# Side-chain replacements in a minibinder against OEOE_1093

The target is the UPF0398 protein OEOE_1093 from Lactobacillaceae.

Target sequence: MQTRLWVTGYRSFELGAFNDKDPKIEVIKRALKENLIDQLENNGLEWIITGGQMGTEQWTCETAIGLKKDFPQLKIALMLPFSNFAANWNQEHQVKLTDLRTRVDFSEALSKESYKSPIQLRNFQAFMLKHTDGALMVYDPDNPGKAEFEYKAIQAYQLEHPDYSLKTIDFDMLTDISNEIEEEKRPW

Starting binder sequence: MNLSPEQKKIYKDLVPEFKRLAGERLTQEMSNQVADYIYESDRAGDTEEEILKRLKKILEEHQ

Structure prediction before any mutation:
Amino acid sequence: MQTRLWVTGYRSFELGAFNDKDPKIEVIKRALKENLIDQLENNGLEWIITGGQMGTEQWTCETAIGLKKDFPQLKIALMLPFSNFAANWNQEHQVKLTDLRTRVDFSEALSKESYKSPIQLRNFQAFMLKHTDGALMVYDPDNPGKAEFEYKAIQAYQLEHPDYSLKTIDFDMLTDISNEIEEEKRPW
Amino acid sequence: MNLSPEQKKIYKDLVPEFKRLAGERLTQEMSNQVADYIYESDRAGDTEEEILKRLKKILEEHQ
């Protein structure tokens, strides 16, 4: 039973997805949607737990919010590592994060203080692992990015917790989904 | 919004350097995101050198 799923992965900037109309976003959201539906239907998923980073985490929130109509049991937690997480983002990005936080079922900062050190990020990661039963990552280990830290932490956690699952959506899988989307758009 | 002294250094050093490296490829959307990405990297404990190396890789991978 995998009732609580941590979802994270590449940041949008790393993928060159600099605006909301980038076609890679549709592909990644489709991949997230398919995997989340599988977990909802086959693994007893109840909670999606993610962070507030631009990219995979925010795209997960958007996708999961859209799934609530078909899966009313689904809950979404948007967790932040500290209280001033997005304080230095430009205003458009801050507004988008605030909007997502109001639309999910739960959103809090783990540390009630402002940023002080990288230790707060490590504590956040430990919190996410302890409060989930598995992870889904949009991440390819052959192409490391910011989420390498999460990927390695999850692998280390699995050594002590062999029932903790990890599934990655890598570039081969994203390519397959991209091809499926292109085939759907062709006239018959 | 007020920046800490550390954040002011990052904006004075790394954001302009990225904009210089991007040159004519620079878009408003890239400009809007790069500071947020650098900020995340700095808070994760990445050094200025590590951040700059990754920014160069991102520019190379996207032209």
């Amino acid at each position: 039973m995998q009732t609580r799923l941590w979802v994270t992965g590449y940041r949008s900037f790393e993928l060159g997805a600099f605006n909301d109309k980038d076609p890679k976003i549709e592909v990644i959201k489709r991949a997230l949607k398919e995997n989340l539906i599988d977990q909802l239907e086959n693994n007893g998923l109840e909670w999606i737990i993610t962070g507030g980073q631009m990219g995979t985490e925010q795209w997960t929130c958007e996708t999961a919010i859209g799934l609530k109509k078909d899966f009313p049991q689904l809950k979404i937690a948007l967790m932040l590592p500290f209280s001033n997480f997005a304080a230095n983002w430009n205003q458009e990005h801050q507004v988008k994060l605030t909007d997502l936080r109001t639309r999910v079922d739960f959103s809090e900062a783990l540390s009630k203080e402002s940023y002080k050190s990288p230790i707060q990020l490590r504590n956040f990661q430990a919190f996410m692992l302890k409060h989930t039963d598995g992870a889904l990552m949009v991440y390819d280990p052959d192409n490391p990015g910011k989420a390498e830290f999460e990927y390695k932490a999850i692998q280390a956690y699995q050594l002590e917790h062999p029932d903790y699952s990890l599934k990655t959506i890598d570039f081969d899988m994203l390519t397959d989904i991209s091809n499926e989307i292109e085939e759907e758009k062709r006239p018959w | 919004m007020n920046l800490s002294p550390e954040q002011k250094k990052i904006y004075k050093d790394l954001v302009p350097e990225f904009k210089r490296l991007a040159g004519e490829r620079l878009t408003q959307e890239m400009s809007n995101q790069v500071a947020d990405y650098i900020y995340e990297s700095d808070r994760a404990g990445d050094t200025e050198e590590e951040i700059l190396k990754r920014l160069k890789k991102i520019l190379e991978e996207h032209q």

All structures and binding effects here are computed, and confirming them would take experiments.

## Beside the target's Lys146 and Tyr115

Trial 1 makes the replacement R54Y in the starting design, our first incumbent. The binder's Arg54, in helix 3, holds its positive charge near that of the target's Lys146. Predicted binding is weaker. The variant cannot be placed reliably on the target, so there are no new contacts to explain the result. A bulky, rigid ring may cost more here than removing the charge repulsion saves.

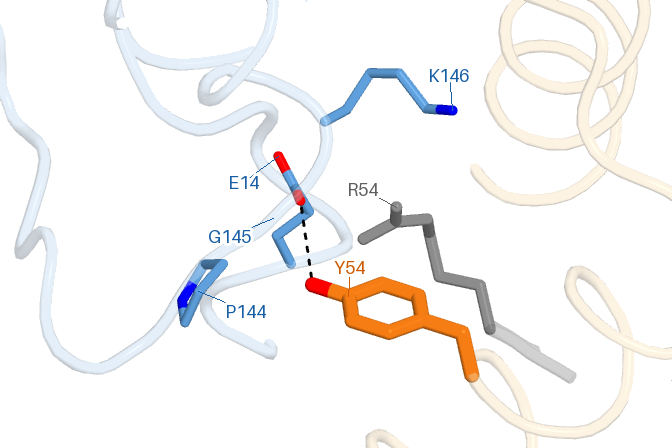
R54Y near the target's Glu14, Pro144, Gly145 and Lys146, with the old side chain gray, the new one orange and target residues blue. Only one of the repeated predictions is pictured each time, with dashes for its possible hydrogen bonds; the text counts only contacts that most of the models share.

Trial 2 is R43Q, in helix 2. The binder's Arg43 rests against the target's Phe82 and Tyr115, and its backbone hydrogen-bonds to Tyr115. Predicted binding is about the same, and the incumbent stays. Glutamine preserves these contacts, although the binder's Leu3 loses touch with the target's Asn88. Neither the packing nor the backbone bond appears to need a positive charge.

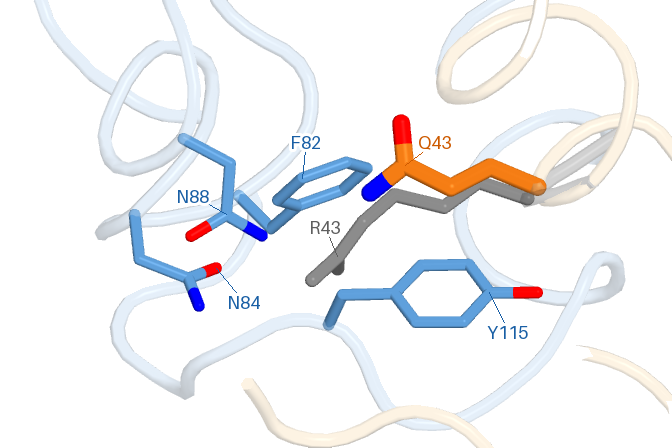
R43Q with the target's Phe82, Asn84, Asn88 and Tyr115.

## The aromatic patches around Phe13 and Trp89 of the target

In trial 3, I58V shortens a helix 3 side chain that touches the target's Phe13 and Glu14. Predicted binding is stronger, and this variant becomes the incumbent. Val58 keeps both neighbors and also meets the target's Phe18. Elsewhere, the binder's Glu29 leaves the target's Asn19, and its Gln33 loses a hydrogen bond to the target's Phe18 backbone. Removing a little bulk may let helix 3 settle more comfortably against this hydrophobic patch.

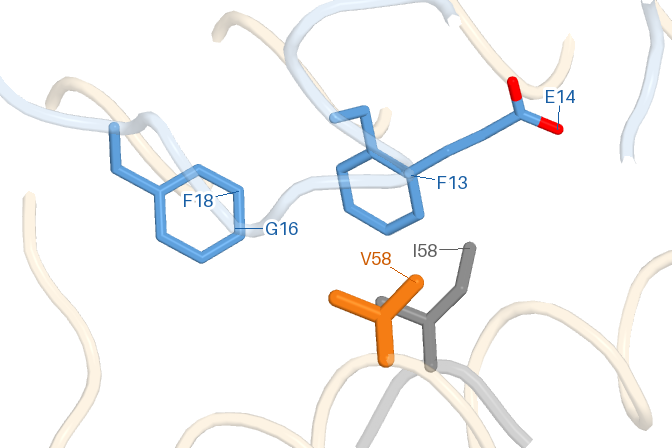
I58V beside the target's Phe13, Glu14, Gly16 and Phe18.

Trial 4, D36E, lengthens an acidic side chain in helix 2. In the incumbent, Asp36 touches the target's Trp89 and hydrogen-bonds to its His93. The result is stronger predicted binding, so D36E is carried forward with I58V.

Glu36 retains those interactions, lies against the target's Met54 and His93, and hydrogen-bonds to the backbone of its Asn90. The binder's Asn32 gives up a bond to Asn90, while its Gln33 regains the bond to the target's Phe18 backbone. Since the charge is unchanged, the likely benefit is the reach and packing surface of the extra methylene.

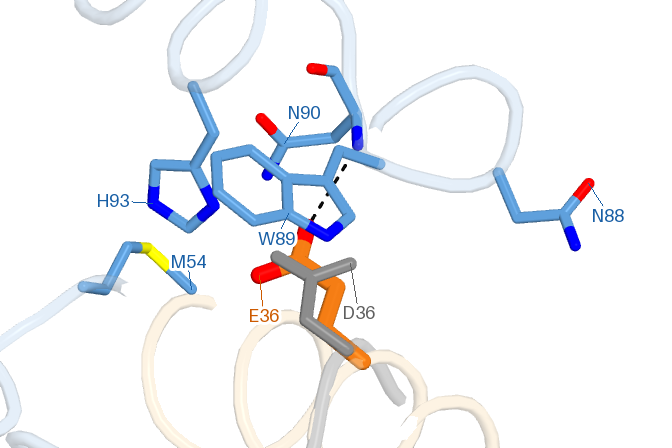
D36E among the target's Met54, Asn88, Trp89, Asn90 and His93.

Trial 5 applies V58L to the valine that contacts the target's Phe13, Glu14 and Phe18. Predicted binding is much weaker, and valine stays. Leu58 reaches only Phe13 and Glu14. Over in helix 2, Asn32 parts from the target's Asn90 and Gln33 loses its bond to the target's Phe13 backbone. Leucine is larger than valine and branches farther out than either valine or isoleucine, so its shape may disturb how the whole binder sits.

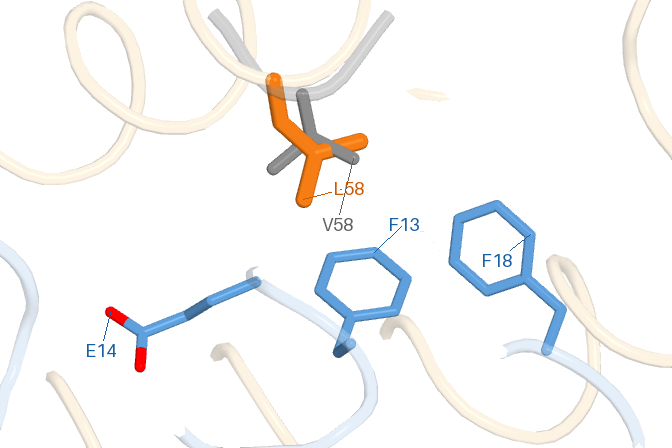
V58L against the target's Phe13, Glu14 and Phe18.

Trial 6 is F18R. The binder's own Phe18, in helix 1, leans on the target's Phe13. This replacement leaves predicted binding far weaker. Arg18 finds no lasting partner on the target, and the binder's Gln33, Lys57 and His62 lose hydrogen bonds across the interface. A flexible, charged side chain is probably a poor substitute for a ring in the nonpolar cluster around Phe13.

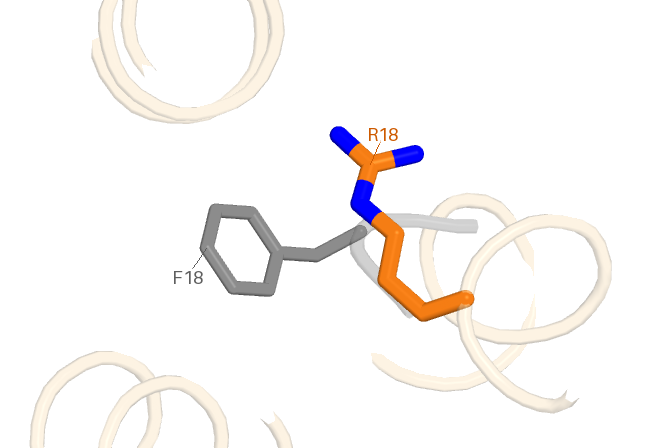
F18R, with the old binder laid onto the new pose and no target residue near enough to draw.

## Around the target's Lys146 and Glu14

Trial 7, R54N, returns to the helix 3 arginine near the like charge of the target's Lys146. There is essentially no change in predicted binding, so Arg54 remains. Asn54 makes no persistent target contact, and hydrogen bonds from the binder's Gln33 and Tyr37 to the target's Phe18 backbone and Glu14, respectively, are lost. Neither neutral residue tried here helps, which suggests that the repulsion is a minor burden and that tyrosine's difficulty lies in its size or shape.

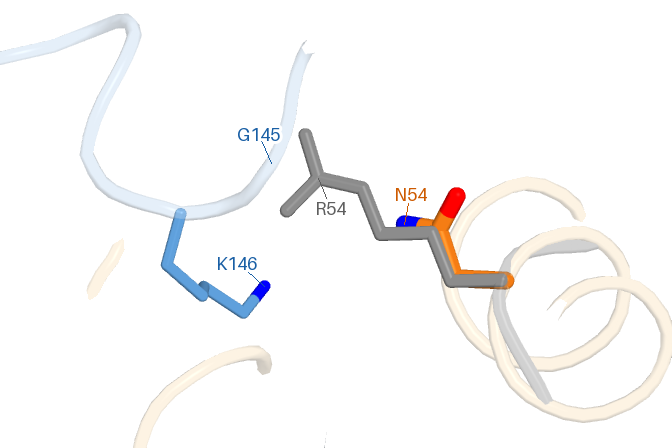
R54N near the target's Gly145 and Lys146.

In trial 8, D46P alters the loop between helices 2 and 3, where the binder's Asp46 forms a salt bridge with the target's Lys146. Much weaker predicted binding follows, with no dependable model of the complex. Proline cannot pair with lysine, and it also restricts the backbone and removes an amide hydrogen. Either the lost charge or a distorted loop could be responsible, and this trial cannot separate them.

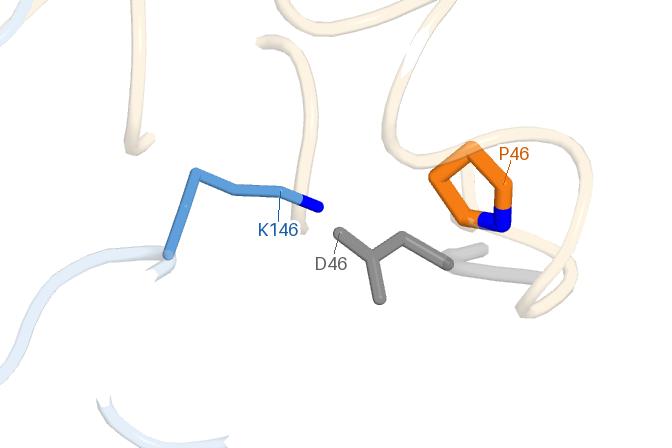
D46P and the target's Lys146, with the variant laid onto the earlier design's pose.

Trial 9 makes H62N near the binder's C terminus. His62 hydrogen-bonds to the backbone of the target's Glu14 and Leu15 and lies against its Leu15 and Gly16. Predicted binding holds roughly level, and the incumbent is kept. Asn62 retains only the contact with Gly16. Hydrogen bonds near a chain end may be worth little, because water can replace them and a mobile tail is costly to hold still.

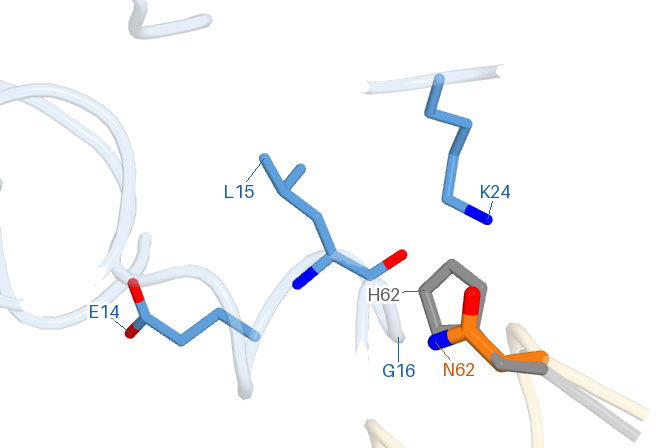
H62N with the target's Glu14, Leu15, Gly16 and Lys24.

Trial 10 is Y37I, in the middle of helix 2. The binder's Tyr37 touches the target's Phe13, Glu14 and Lys146 and hydrogen-bonds to Glu14. Binding is predicted to be far weaker, and the variant's position on the target is uncertain. Isoleucine is hydrophobic but has neither the broad ring nor the hydroxyl, so it probably cannot serve this mixture of nonpolar and charged neighbors.

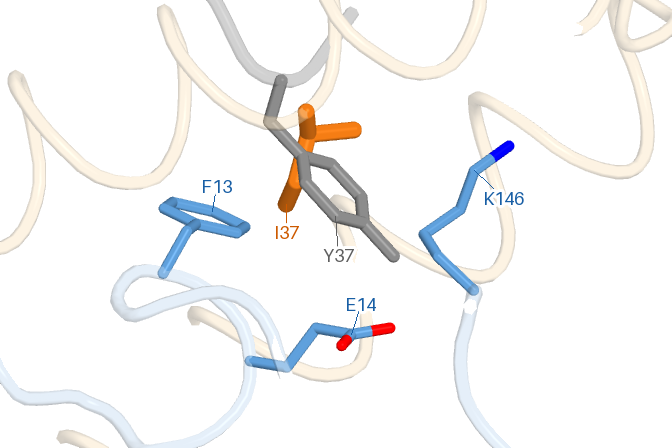
Y37I laid onto the earlier design's pose, beside the target's Phe13, Glu14 and Lys146.

## The target's Asn88 and its Arg11–Gln53 site

Trial 11, M1N, changes the binder's first residue, which in the incumbent touches the target's Asn88. Predicted binding is effectively unchanged, so methionine stays. Asn1 has no consistent contact with the target. The terminus is probably flexible enough that the methionine contact contributes little.

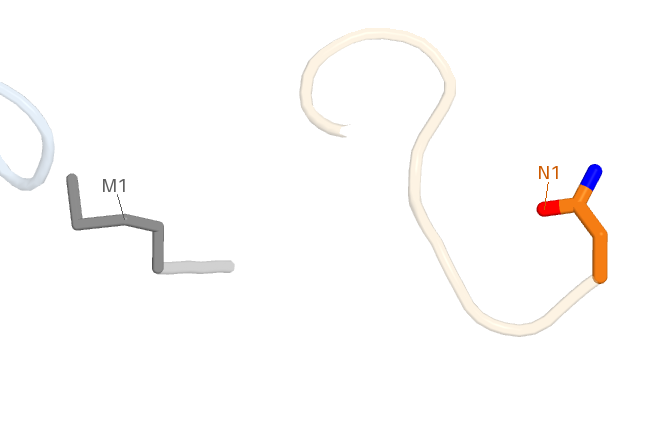
M1N, with the old binder laid onto the new pose and no target residue within drawing distance.

Trial 12 introduces E40W in helix 2. The binder's Glu40 forms a salt bridge with the target's Arg11, hydrogen-bonds to its Gln53, and fits against both as well as Lys146. Predicted binding becomes much weaker. No trustworthy bound arrangement emerges, so the reason must be inferred from the old contacts. Tryptophan removes the charge that complements Arg11 and probably crowds a site suited to a slender carboxylate.

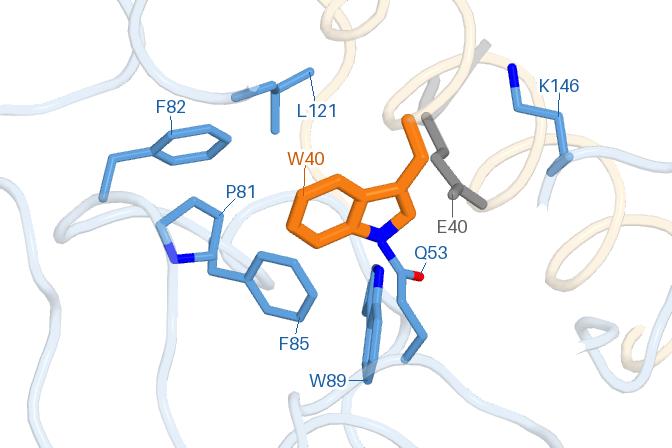
E40W laid onto the earlier design's pose, among target residues including Gln53, Phe82, Phe85, Trp89 and Lys146.

## Helix 2 against the target's Ser12 and Phe13

In trial 13, V34A trims a helix 2 residue that contacts the target's Phe13. Predicted binding comes out stronger, and V34A joins I58V/D36E in the incumbent. Ala34 still touches Phe13. The binder's Glu29 no longer sits near the like charge of the target's Glu92, and its Gln33 loses the bond to the target's Phe18 backbone.

Both shifts also occur with R54N, without benefit, so the contacts do not explain the gain. Alanine favors a helix more than valine does, and it may also leave Phe13 more room.

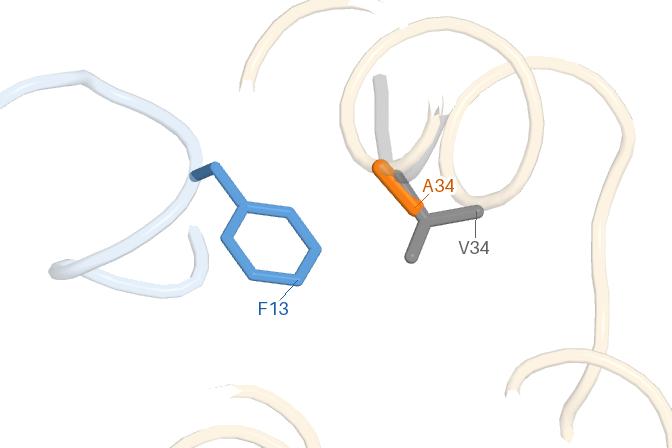
V34A next to the target's Phe13.

Trial 14 makes Q33W one position away. The binder's Gln33 hydrogen-bonds to the target's Ser12 and to the backbone of its Phe13 and Ala17, while touching its Phe13, Phe18 and Met54. This gives weaker predicted binding.

Trp33 lies against the target's Ser12, Phe18, Met54 and His93 and bonds to the Phe18 backbone, but glutamine's hydrogen bonds are gone. The binder's Glu29 and Asn32 also lose contacts. The added ring surface apparently does not repay the loss of a well-matched polar network.

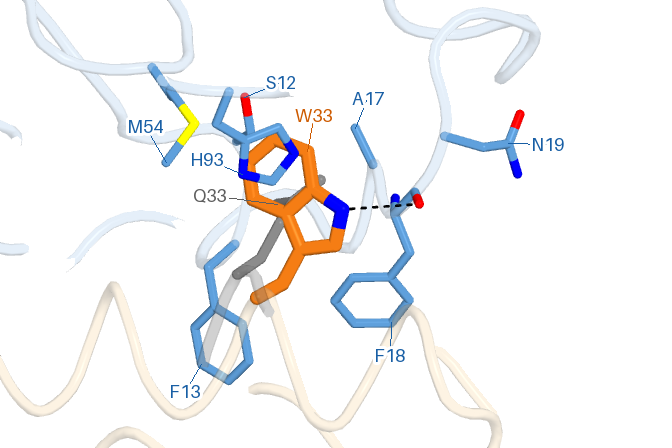
Q33W among target residues including Ser12, Phe13, Ala17, Phe18, Met54 and His93.

Trial 15, Q33R, replaces the same glutamine, with its bonds to the target's Ser12 and nearby backbone. Here predicted binding is far weaker, and Gln33 is retained. Arg33 holds no stable target contact, the binder's Glu29 separates from the target's Phe18 and His93, and its Ser41 loses a bond to the target's Lys146. Glutamine's compact amide both donates and accepts hydrogen bonds, whereas the larger arginine and tryptophan side chains only donate, which may explain why neither suits the site.

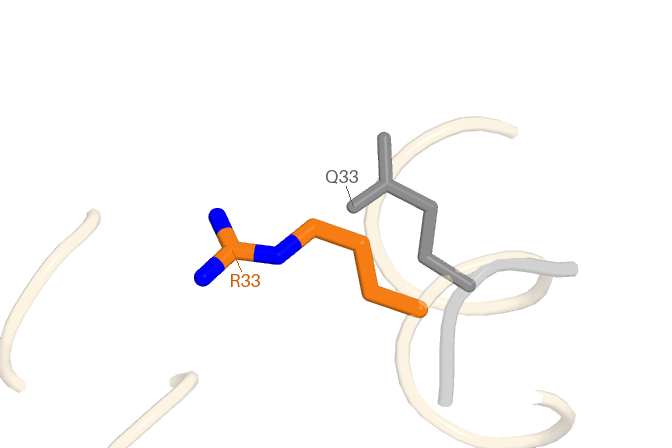
Q33R, with the old binder laid onto the new pose and no target residue close enough to show.

## Along the target's Asn88 and Phe82

Trial 16 is Y39T, at a helix 2 tyrosine that rests on the target's Asn88. Predicted binding is comparable to the incumbent's, and tyrosine stays. Thr39 keeps the contact and adds a hydrogen bond to Asn88, while the binder's Ser41 and His62 lose bonds to the target's Lys146 and Glu14 backbone, respectively. These changes may offset one another, or each may matter little.

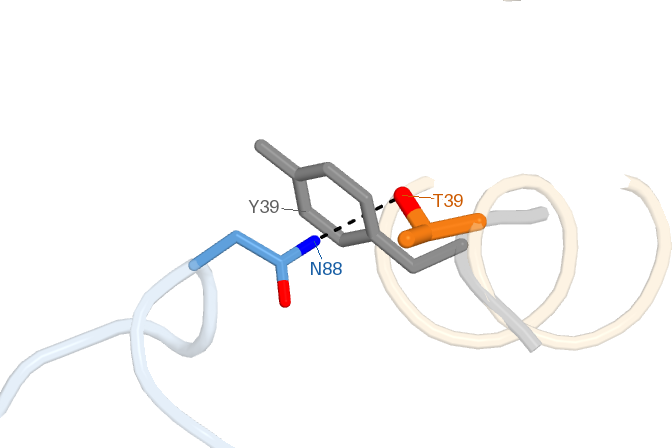
Y39T beside the target's Asn88.

Trial 17 tests R43Q again, now in the I58V/D36E/V34A background. The binder's Arg43 still touches the target's Phe82 and Tyr115 and bonds through its backbone to Tyr115, and here it also hydrogen-bonds to the target's Phe85 backbone. Predicted binding again shows little change, leaving the incumbent in place. Gln43 keeps all but the Phe85 bond. Meanwhile the binder's Leu3 meets the target's Asn88, and its Lys57 bonds to the target's Pro144 backbone. Arginine's charge seems dispensable in both backgrounds.

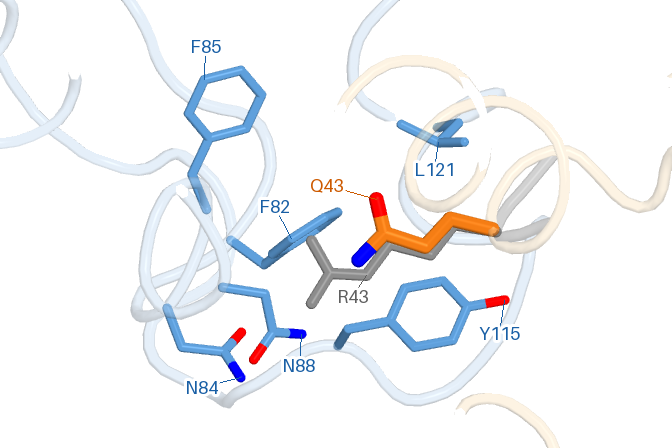
R43Q with the target's Phe82, Asn84, Phe85, Asn88, Tyr115 and Leu121.

## The whole interface

The best design of the series carries V34A/D36E/I58V, and its predicted binding is much stronger than that of the starting design.

Its sequence is: MNLSPEQKKIYKDLVPEFKRLAGERLTQEMSNQAAEYIYESDRAGDTEEEILKRLKKVLEEHQ

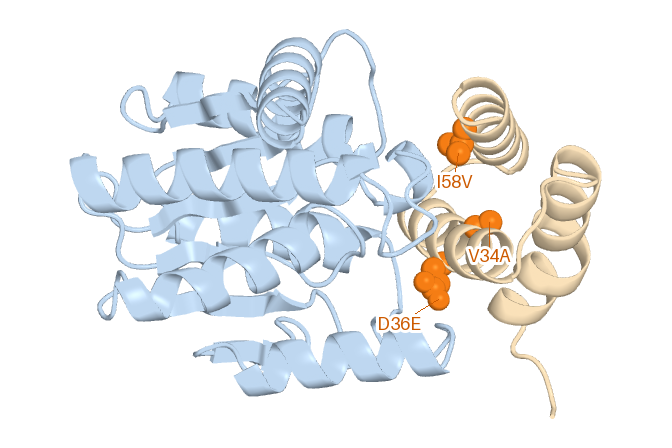
The final complex, with the target pale blue, the binder pale orange and the V34A/D36E/I58V side chains as orange spheres.

The predictions favor a binder whose helix 2 carries closely matched polar side chains. Gln33 offers an amide to the target's Ser12 and nearby backbone, and Glu36 has the length to reach the target's Asn90 backbone as well as its His93. Tyr37 supplies a ring and hydroxyl for the target's Phe13 and Glu14. Glu40 and the loop residue Asp46 pair with the target's Arg11 and Lys146, respectively.

Around the target's Phe13, the predictions favor nonpolar binder residues of the appropriate size: phenylalanine at 18, alanine at 34 and valine at 58. Binder positions 1, 39, 43 and 62 tolerate the polar replacements tried, and 54 accepts asparagine, all without predicted gain.

The changes to avoid, on these predictions, are arginine at 18 or 33, large rings at 33, 40 or 54, isoleucine at 37, leucine at 58 and proline at 46. In the models, this target favors modest adjustments of length and bulk that leave its central polar partnerships intact.